# Side-chain replacements in a nanobody modelled against a GAF domain-containing protein

The target is a GAF domain-containing protein from Alphaproteobacteria bacterium MarineAlpha5_Bin9.

Target sequence: MKEIEIKIIKSFLKYKNEKTFINKLKYILKKEIGFKLFTLTVMHPNNKFVTRIYSSNTKAYQVGGEKKIPNNYWAKVTLKDKKSFIGNNKKQIEKYFYDHRIISDLGCESILNQVIVFNDKTIGTMNLLNNANHFKKKHLILTNFISKFMIPIYLNHQITMRKQ

Starting nanobody, numbered sequentially along the chain: QVQLQESGGGLVQAGGSLRLSCAASERLSSRYVVGWFRQAPGREREFLAQIKWGDGRTYYAESVKDRTTISRDNAKNTVYLEMNNLNADDTGIYFCAARVYYKGGWAIIKEYWGQGTQVTVSS

Predicted starting complex, target first:
């Protein structure tokens, strides 16, 4: 088992609250992969919206932002096929993301969307953005490992959303 | 264009409650999301809660959801924040913000902030 995977497990076993755990993961992701923007989005139980529960840049992408699920290739890959997505350039981002101009204004031209999957359903994504061509398939090894530890957080948010 | 005025701050005993109001200078359309934030000395501004003006749907930060309520009064153009069981960590300046997102609620296109109201929690 890789040293970084052991650190993630230990951080999860010492779990106190969502905020501190996400901050530890943020530091690991920044060091091991690098990003200009890191966000967490949860699938609303109604399956019509996603809601942002965390953002590393709240000026541009505030917590509580909602997005109607698009009817496009990105949604097919991530939500139906339950596969993570890498968009490597500005053209790909423009093709799939309405907010591509805001993404570009942050200096971001690539995106990695790691799906969070539980009970054979995508319950949300963990998202990293950076300069063009930044994300590689090897990065999915680490993000996929981290995604398993995100399941309780994502389920808790879904339960809270259902009650409201 | 939209001006926001917070009120209800002040000194509160630990274990007590706060009740804040945020009054808007004009009628808010259904597209607004009004939120409460706070900033402790030397810390970044922290999201607490929000309410969609059109349908009243709420969203709370995980850290405060069990002791916090956000609500609105459409007739008064006012949003309220109640928070119970206060402790010293709740000391800070509390800000209200009215925000409009792109279609689908993704990124902000308009944003208006109040001046803030000080809340100080003493033992």
């Amino acid at each position: 088992m890789k040293e970084i995977e052991i650190k993630i497990i230990k951080s999860f076993l010492k779990y106190k609250n969502e905020k501190t755990f996400i901050n530890k993961l943020k530091y690991i992701l920044k060091k091991e992969i690098g990003f200009k923007l890191f966000t967490l989005t949860v699938m609303h139980p109604n399956n019509k919206f996603v809601t942002r529960i965390y953002s590393s840049n709240t000026k541009a992408y505030q917590v509580g932002g909602e997005k109607k699920i698009p009817n496009n290739y990105w949604a097919k890959v991530t939500l139906k096929d339950k596969k993570s997505f890498i968009g490597n350039n500005k053209k790909q981002i423009e093709k799939y993301f309405y907010d591509h101009r805001i993404i570009s204004d942050l200096g971001c031209e690539s995106i990695l969307n790691q799906v969070i999957v539980f009970n054979d359903k995508t319950i949300g994504t963990m998202n990293l953005l950076n300069n063009a061509n930044h994300f590689k398939k090897k990065h999915l090894i680490l993000t996929n490992f981290i995604s398993k530890f995100m399941i309780p957080i994502y389920l808790n948010h879904q339960i809270t959303m259902r009650k409201q | 264009q939209v001006q926001l005025q917070e009120s209800g701050g002040g000194l509160v005993q630990a274990g007590g409650s706060l009740r804040l109001s945020c009054a808007a200078s004009e009628r808010l359309s259904s597209r607004y999301v009004v939120g409460w934030f706070r900033q402790a000395p030397g810390r970044e501004r922290e999201f607490l809660a929000q309410i969609k003006w059109g349908d009243g749907r709420t969203y709370y930060a995980e850290s405060v959801k069990d002791r916090t309520t956000i609500s609105r009064d459409n007739a008064k153009n006012t949003v309220y924040l109640e928070m119970n069981n206060l402790n010293a960590d709740d000391t800070g300046i509390y800000f209200c913000a009215a925000r409009v997102y792109y279609k689908g609620g993704w990124a902000i296109i308009k944003e208006y902030w109040g001046q803030g109201t000080q809340v100080t929690v003493s033992s």

Every structure and outcome below is a computed prediction, with no laboratory measurement behind it.

## CDR3 and CDR2 around target Glu66

The first candidate combines W106L and I108L in CDR3 and is a poorer predicted binder than the starting design. The nanobody's Trp106 lies against target Thr41, Val50, Glu66, Lys67 and Asp99 and makes hydrogen bonds with Arg52 and Asp99, while its Ile108 only grazes the target. The variant cannot be placed reliably. Losing the broad indole ring is the likelier cause, although the two replacements are not tested separately.

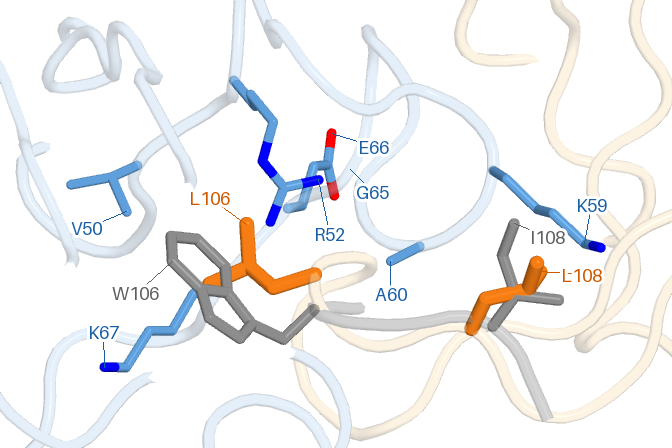
W106L and I108L are overlaid on the earlier pose near target Val50, Arg52, Glu66 and Lys67, with old side chains gray, new ones orange and target residues blue. Only one of the repeated predictions is pictured each time, with dashes for its possible hydrogen bonds; a bond that most other predictions lack is treated as absent in the text.

K52I, in CDR2, gives a better predicted binder and becomes the current lead. The lysine forms a salt bridge with target Glu66, whereas isoleucine rests against that residue. Nanobody Phe47, Gln50 and Trp106 gain contact with target Gly64, Gly65 and Thr51, respectively, while a hydrogen bond to target Thr160 and packing on Ile102 disappear. A compact nonpolar side chain may let this face settle more closely, with the nanobody's Arg57 still available to pair with Glu66.

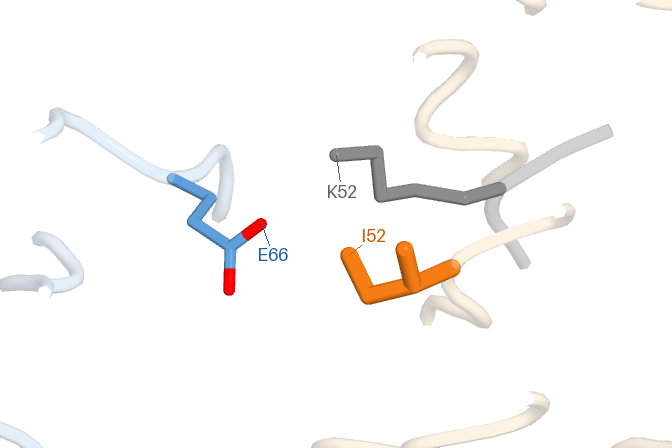
K52I is shown beside target Glu66.

## The CDR2 strands

With Y59V, the nanobody is a far poorer predicted binder than the current lead. Its Tyr59 reaches target Thr51, His157 and Met161 and is hydrogen-bonded to His157. Valine has neither the length nor the hydroxyl group to do the same, which plausibly explains why no dependable pose emerges.

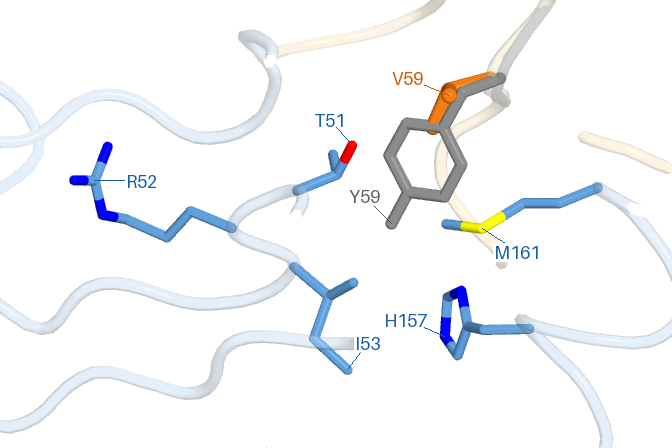
Y59V is overlaid on the earlier pose near target Thr51, His157 and Met161.

Pairing Y59F with the CDR3 replacement Y102W also makes a much poorer predicted binder, with an uncertain placement. Phenylalanine keeps the ring at position 59 but cannot hydrogen-bond to target His157. Tryptophan enlarges the side chain that lies on target Tyr98. Either could be responsible, so this candidate does not establish the value of the hydroxyl alone.

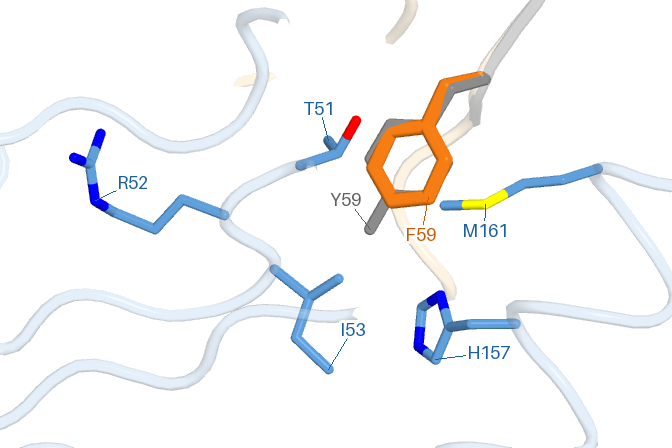
Y59F is overlaid on the earlier pose near target Thr51, Ile53, His157 and Met161.

The Y59A candidate is a poorer predicted binder than the current lead. The tyrosine's contacts with target Thr51, His157 and Met161 vanish, alanine makes no consistent contact, and the nanobody adopts a different pose. This suggests that Tyr59 helps set the binding orientation. The contacts do not explain why alanine costs less than valine.

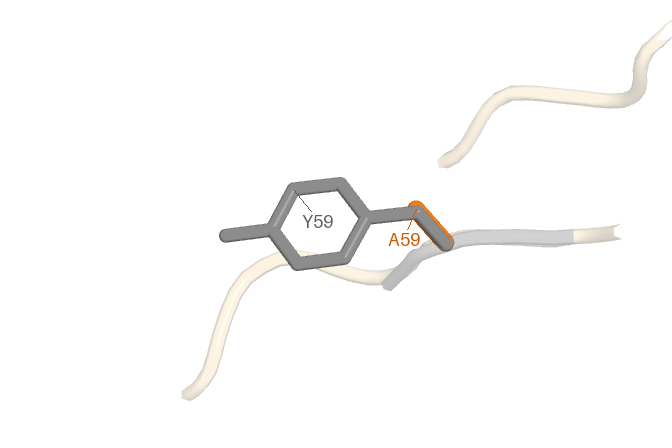
Y59A is shown with the old binder overlaid on the new pose and no target residue close enough to draw.

A far poorer predicted binder results from Q50S. The nanobody's Gln50 lies over target Gly64 and Gly65 and forms a hydrogen bond with the Gly65 backbone. Glycines leave the main chain accessible to a polar group that can reach it. Serine is polar but probably too short, and the complex no longer takes a well-defined form.

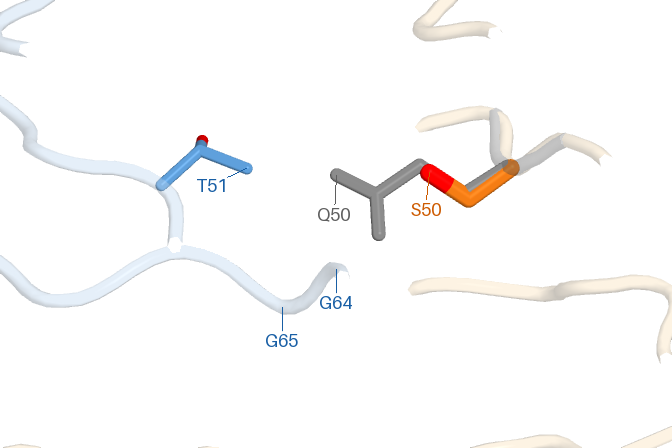
Q50S is overlaid on the earlier pose near target Thr51, Gly64 and Gly65.

## The middle of CDR3

G104D makes the nanobody a much poorer predicted binder than the current lead. Its Gly104 only brushes target Lys67, Lys68, Pro70 and Tyr98. An aspartate might seem suited to the nearby lysines, yet the variant has no trustworthy pose. In this version of the loop, the added side chain may crowd its neighbours or restrict a backbone shape that glycine allows.

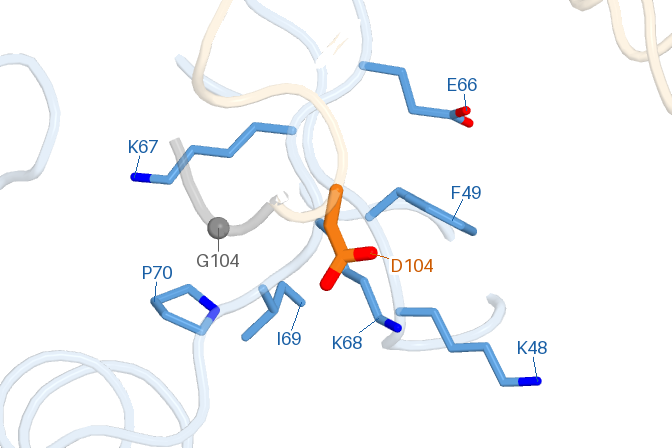
G104D is overlaid on the earlier pose near target Lys67, Lys68 and Pro70.

The Y102H candidate is a better predicted binder and takes over as the current lead, retaining Ile52. Both the old tyrosine and the new histidine sit against target Tyr98. The smaller, more polar ring may fit this spot more comfortably, but the contacts themselves do not reveal the source of the gain.

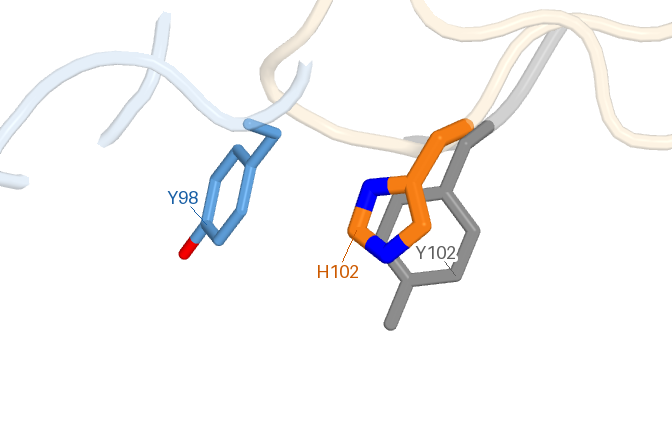
Y102H is shown beside target Tyr98.

Together, G104D and A107Q yield a better predicted binder, and both are carried into the current lead. The nanobody's Gly104 and Ala107 make only glancing contacts, the latter with target Asp99 and Ile102. Asp104 and Gln107 both lie against target Tyr98, and nanobody His102 gains a hydrogen bond to it. The loop thus appears to gather around this tyrosine. The contrast with G104D alone suggests that aspartate depends on His102, Gln107 or both, and neither new replacement can take sole credit.

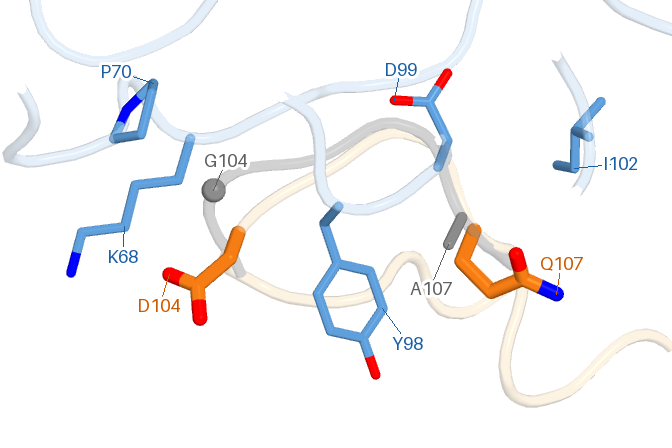
G104D and A107Q are shown among target Lys68, Pro70, Tyr98, Asp99 and Ile102.

## The CDR2 hairpin and the flanks of CDR3

D55G is neither a better nor a poorer predicted binder to any clear degree, and the current lead keeps Asp55. Neither aspartate nor glycine makes lasting contact with the target from this CDR2 position, which probably accounts for the tolerance. Nanobody Arg57 loses its contact with target His44 at no evident cost.

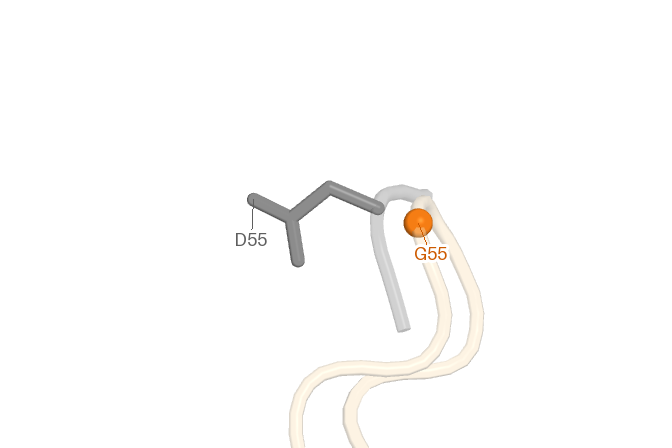
D55G is shown with no target residue close enough to draw.

Combining Y59W with K103R produces a far poorer predicted binder. In the current lead, Tyr59 fits against target Thr51, Ile53, His157 and Met161, still hydrogen-bonded to His157, while Lys103 just reaches target Lys68. The variant's placement is unreliable. Tryptophan may be too wide for the tyrosine's site, but a contribution from the arginine cannot be excluded.

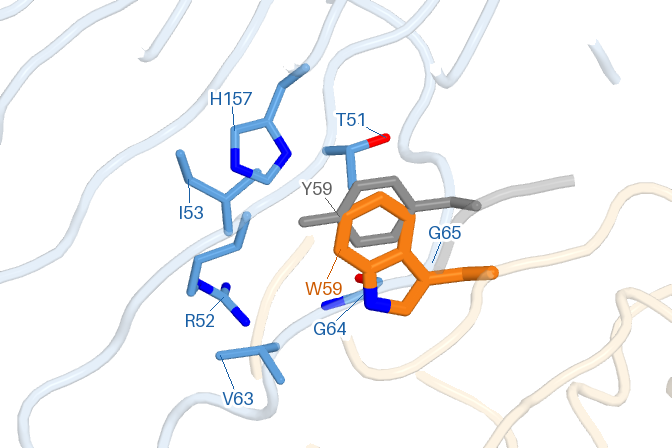
Y59W is shown near target Thr51, Ile53, Val63 and His157.

The candidate carrying R57K and G105K is likewise a much poorer predicted binder, with no settled pose. The nanobody's Arg57 lies on target His44 and Phe49 and forms a salt bridge with Glu66. Lysine keeps the charge but lacks the flat guanidinium group that suits aromatic neighbours. G105K meanwhile adds bulk and positive charge close to target Lys67, so either replacement could disturb the interface.

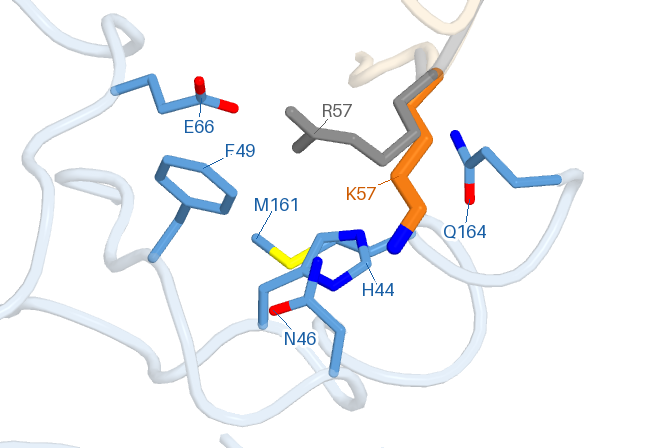
R57K is overlaid on the earlier pose near target His44, Phe49 and Glu66.

Q50S with R57T gives a far poorer predicted binder than the current lead. Both shorten CDR2 side chains, probably giving up the hydrogen bond to the target Gly65 backbone and certainly removing the charge that pairs with Glu66. No convincing pose remains. Because Q50S alone is very costly in an earlier lead, this candidate says little about threonine at position 57.

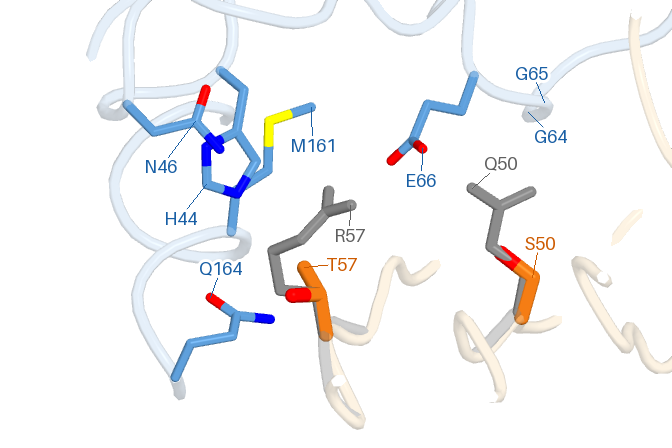
Q50S and R57T are overlaid on the earlier pose near target His44, Gly64, Gly65 and Glu66.

## Across the three CDRs

I52N and K103E together make a much poorer predicted binder. Asn52 trades the isoleucine's packing for a hydrogen bond to target Glu66, and Glu103 turns a marginal contact with target Lys68 into a salt bridge. Nanobody Val33 gains contact with target Glu66, and Arg99 bonds to target Gln62 as Phe37 loses touch with it. These contacts do not explain so large a drop. New polar pairs may fail to repay the cost of shedding water, but the two replacements cannot be judged separately.

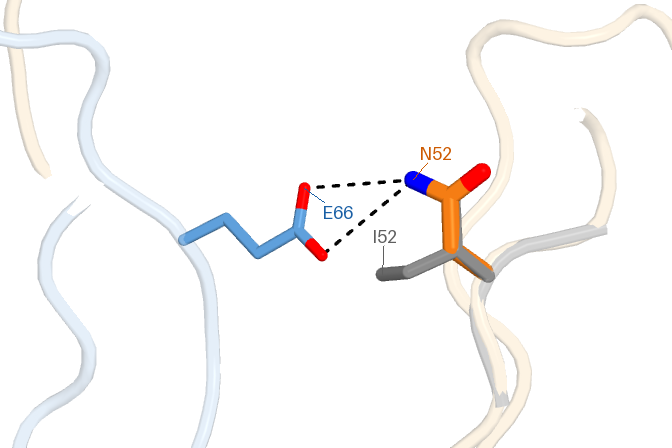
I52N is shown beside target Glu66.

Y59V, now made in the lead with the revised CDR3, is again a far poorer predicted binder. Valine replaces the ring that spans target Thr51, Ile53, His157 and Met161, and the pose becomes uncertain. The added contacts around target Tyr98 apparently cannot compensate for the nanobody's Tyr59.

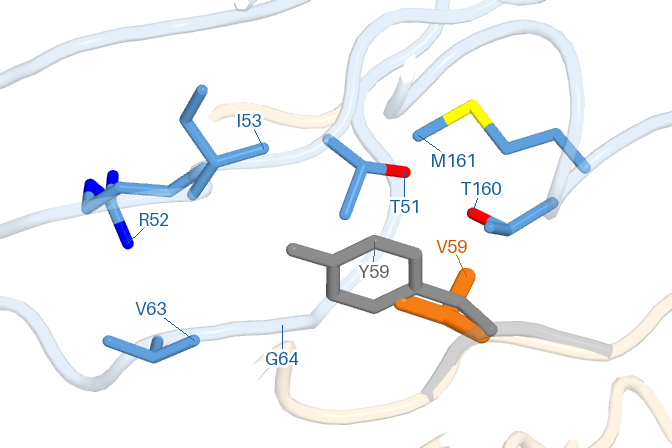
Y59V is overlaid on the earlier pose near target Thr51, Ile53, Val63 and Met161.

A much poorer predicted binder also comes from H102W. The nanobody's His102 both rests on and hydrogen-bonds to target Tyr98, whereas the tryptophan variant cannot be placed with confidence. Histidine, tyrosine and tryptophan together suggest a preference for a small ring here. Tryptophan may therefore also contribute to the earlier result for Y59F with Y102W.

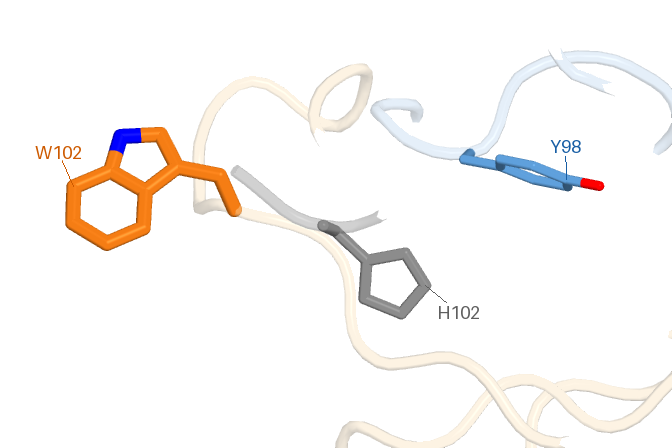
H102W is shown beside target Tyr98.

The candidate with V33A in CDR1 and R57M in CDR2 is a far poorer predicted binder and lacks a reliable pose. The nanobody's Val33 only skims target Glu66. Methionine at position 57 could still lie against target His44 and Phe49 but cannot form arginine's salt bridge with Glu66. That loss is a plausible cause, although V33A may contribute.

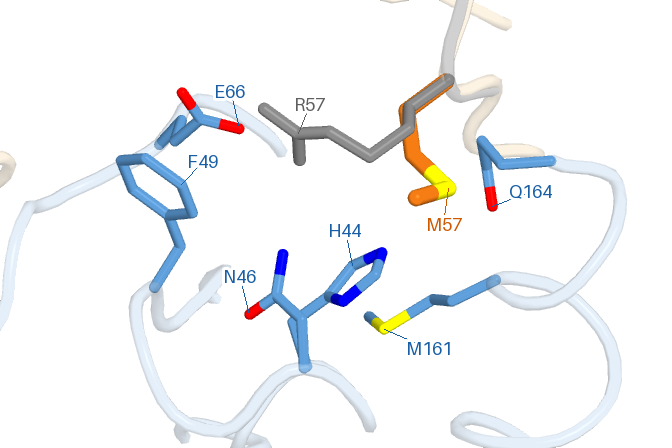
R57M is overlaid on the earlier pose near target His44, Phe49 and Glu66.

## The interface as a whole

The best design carries K52I, Y102H, G104D and A107Q. It is a far better predicted binder than the starting nanobody, although its modelled interface is only moderately certain.

Final sequence: QVQLQESGGGLVQAGGSLRLSCAASERLSSRYVVGWFRQAPGREREFLAQIIWGDGRTYYAESVKDRTTISRDNAKNTVYLEMNNLNADDTGIYFCAARVYHKDGWQIIKEYWGQGTQVTVSS

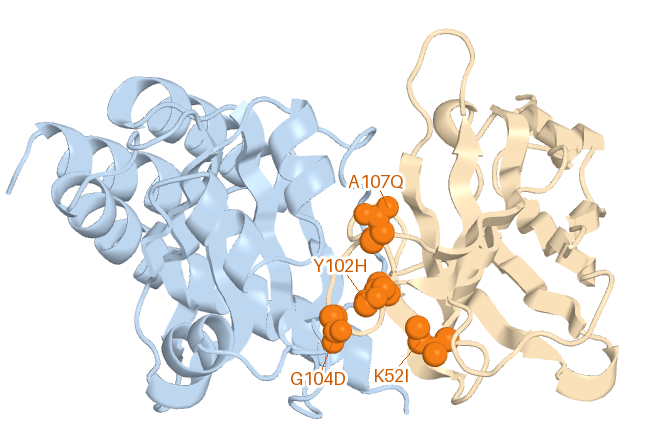
The final complex is shown with the target pale blue, the binder pale orange and side chains that differ from the start as orange spheres.

In CDR2, the predictions favor tyrosine at position 59 to span target Thr51, Ile53, His157 and Met161, and a long polar side chain, glutamine, at 50 to reach the Gly65 backbone. Beside target Glu66, they prefer nonpolar isoleucine to lysine at 52 and support keeping arginine at 57, though that arginine is never replaced on its own.

In CDR3, they support keeping the broad ring of Trp106 and favor a small polar ring, histidine, at 102, joined by Asp104 and Gln107 around target Tyr98. Framework residues Phe37 and Phe47 cover target Gln62 to Gly64, and framework Glu62 and Lys65 bond to target Asn156, but these positions are untested.

The predictions argue against shortening the side chains at 50 or 59, placing tryptophan at 102, or introducing Asp104 into the original CDR3 by itself. They also caution against choosing replacements merely because they add a salt bridge or hydrogen bond, since fit with the surrounding residues appears to matter more on this surface.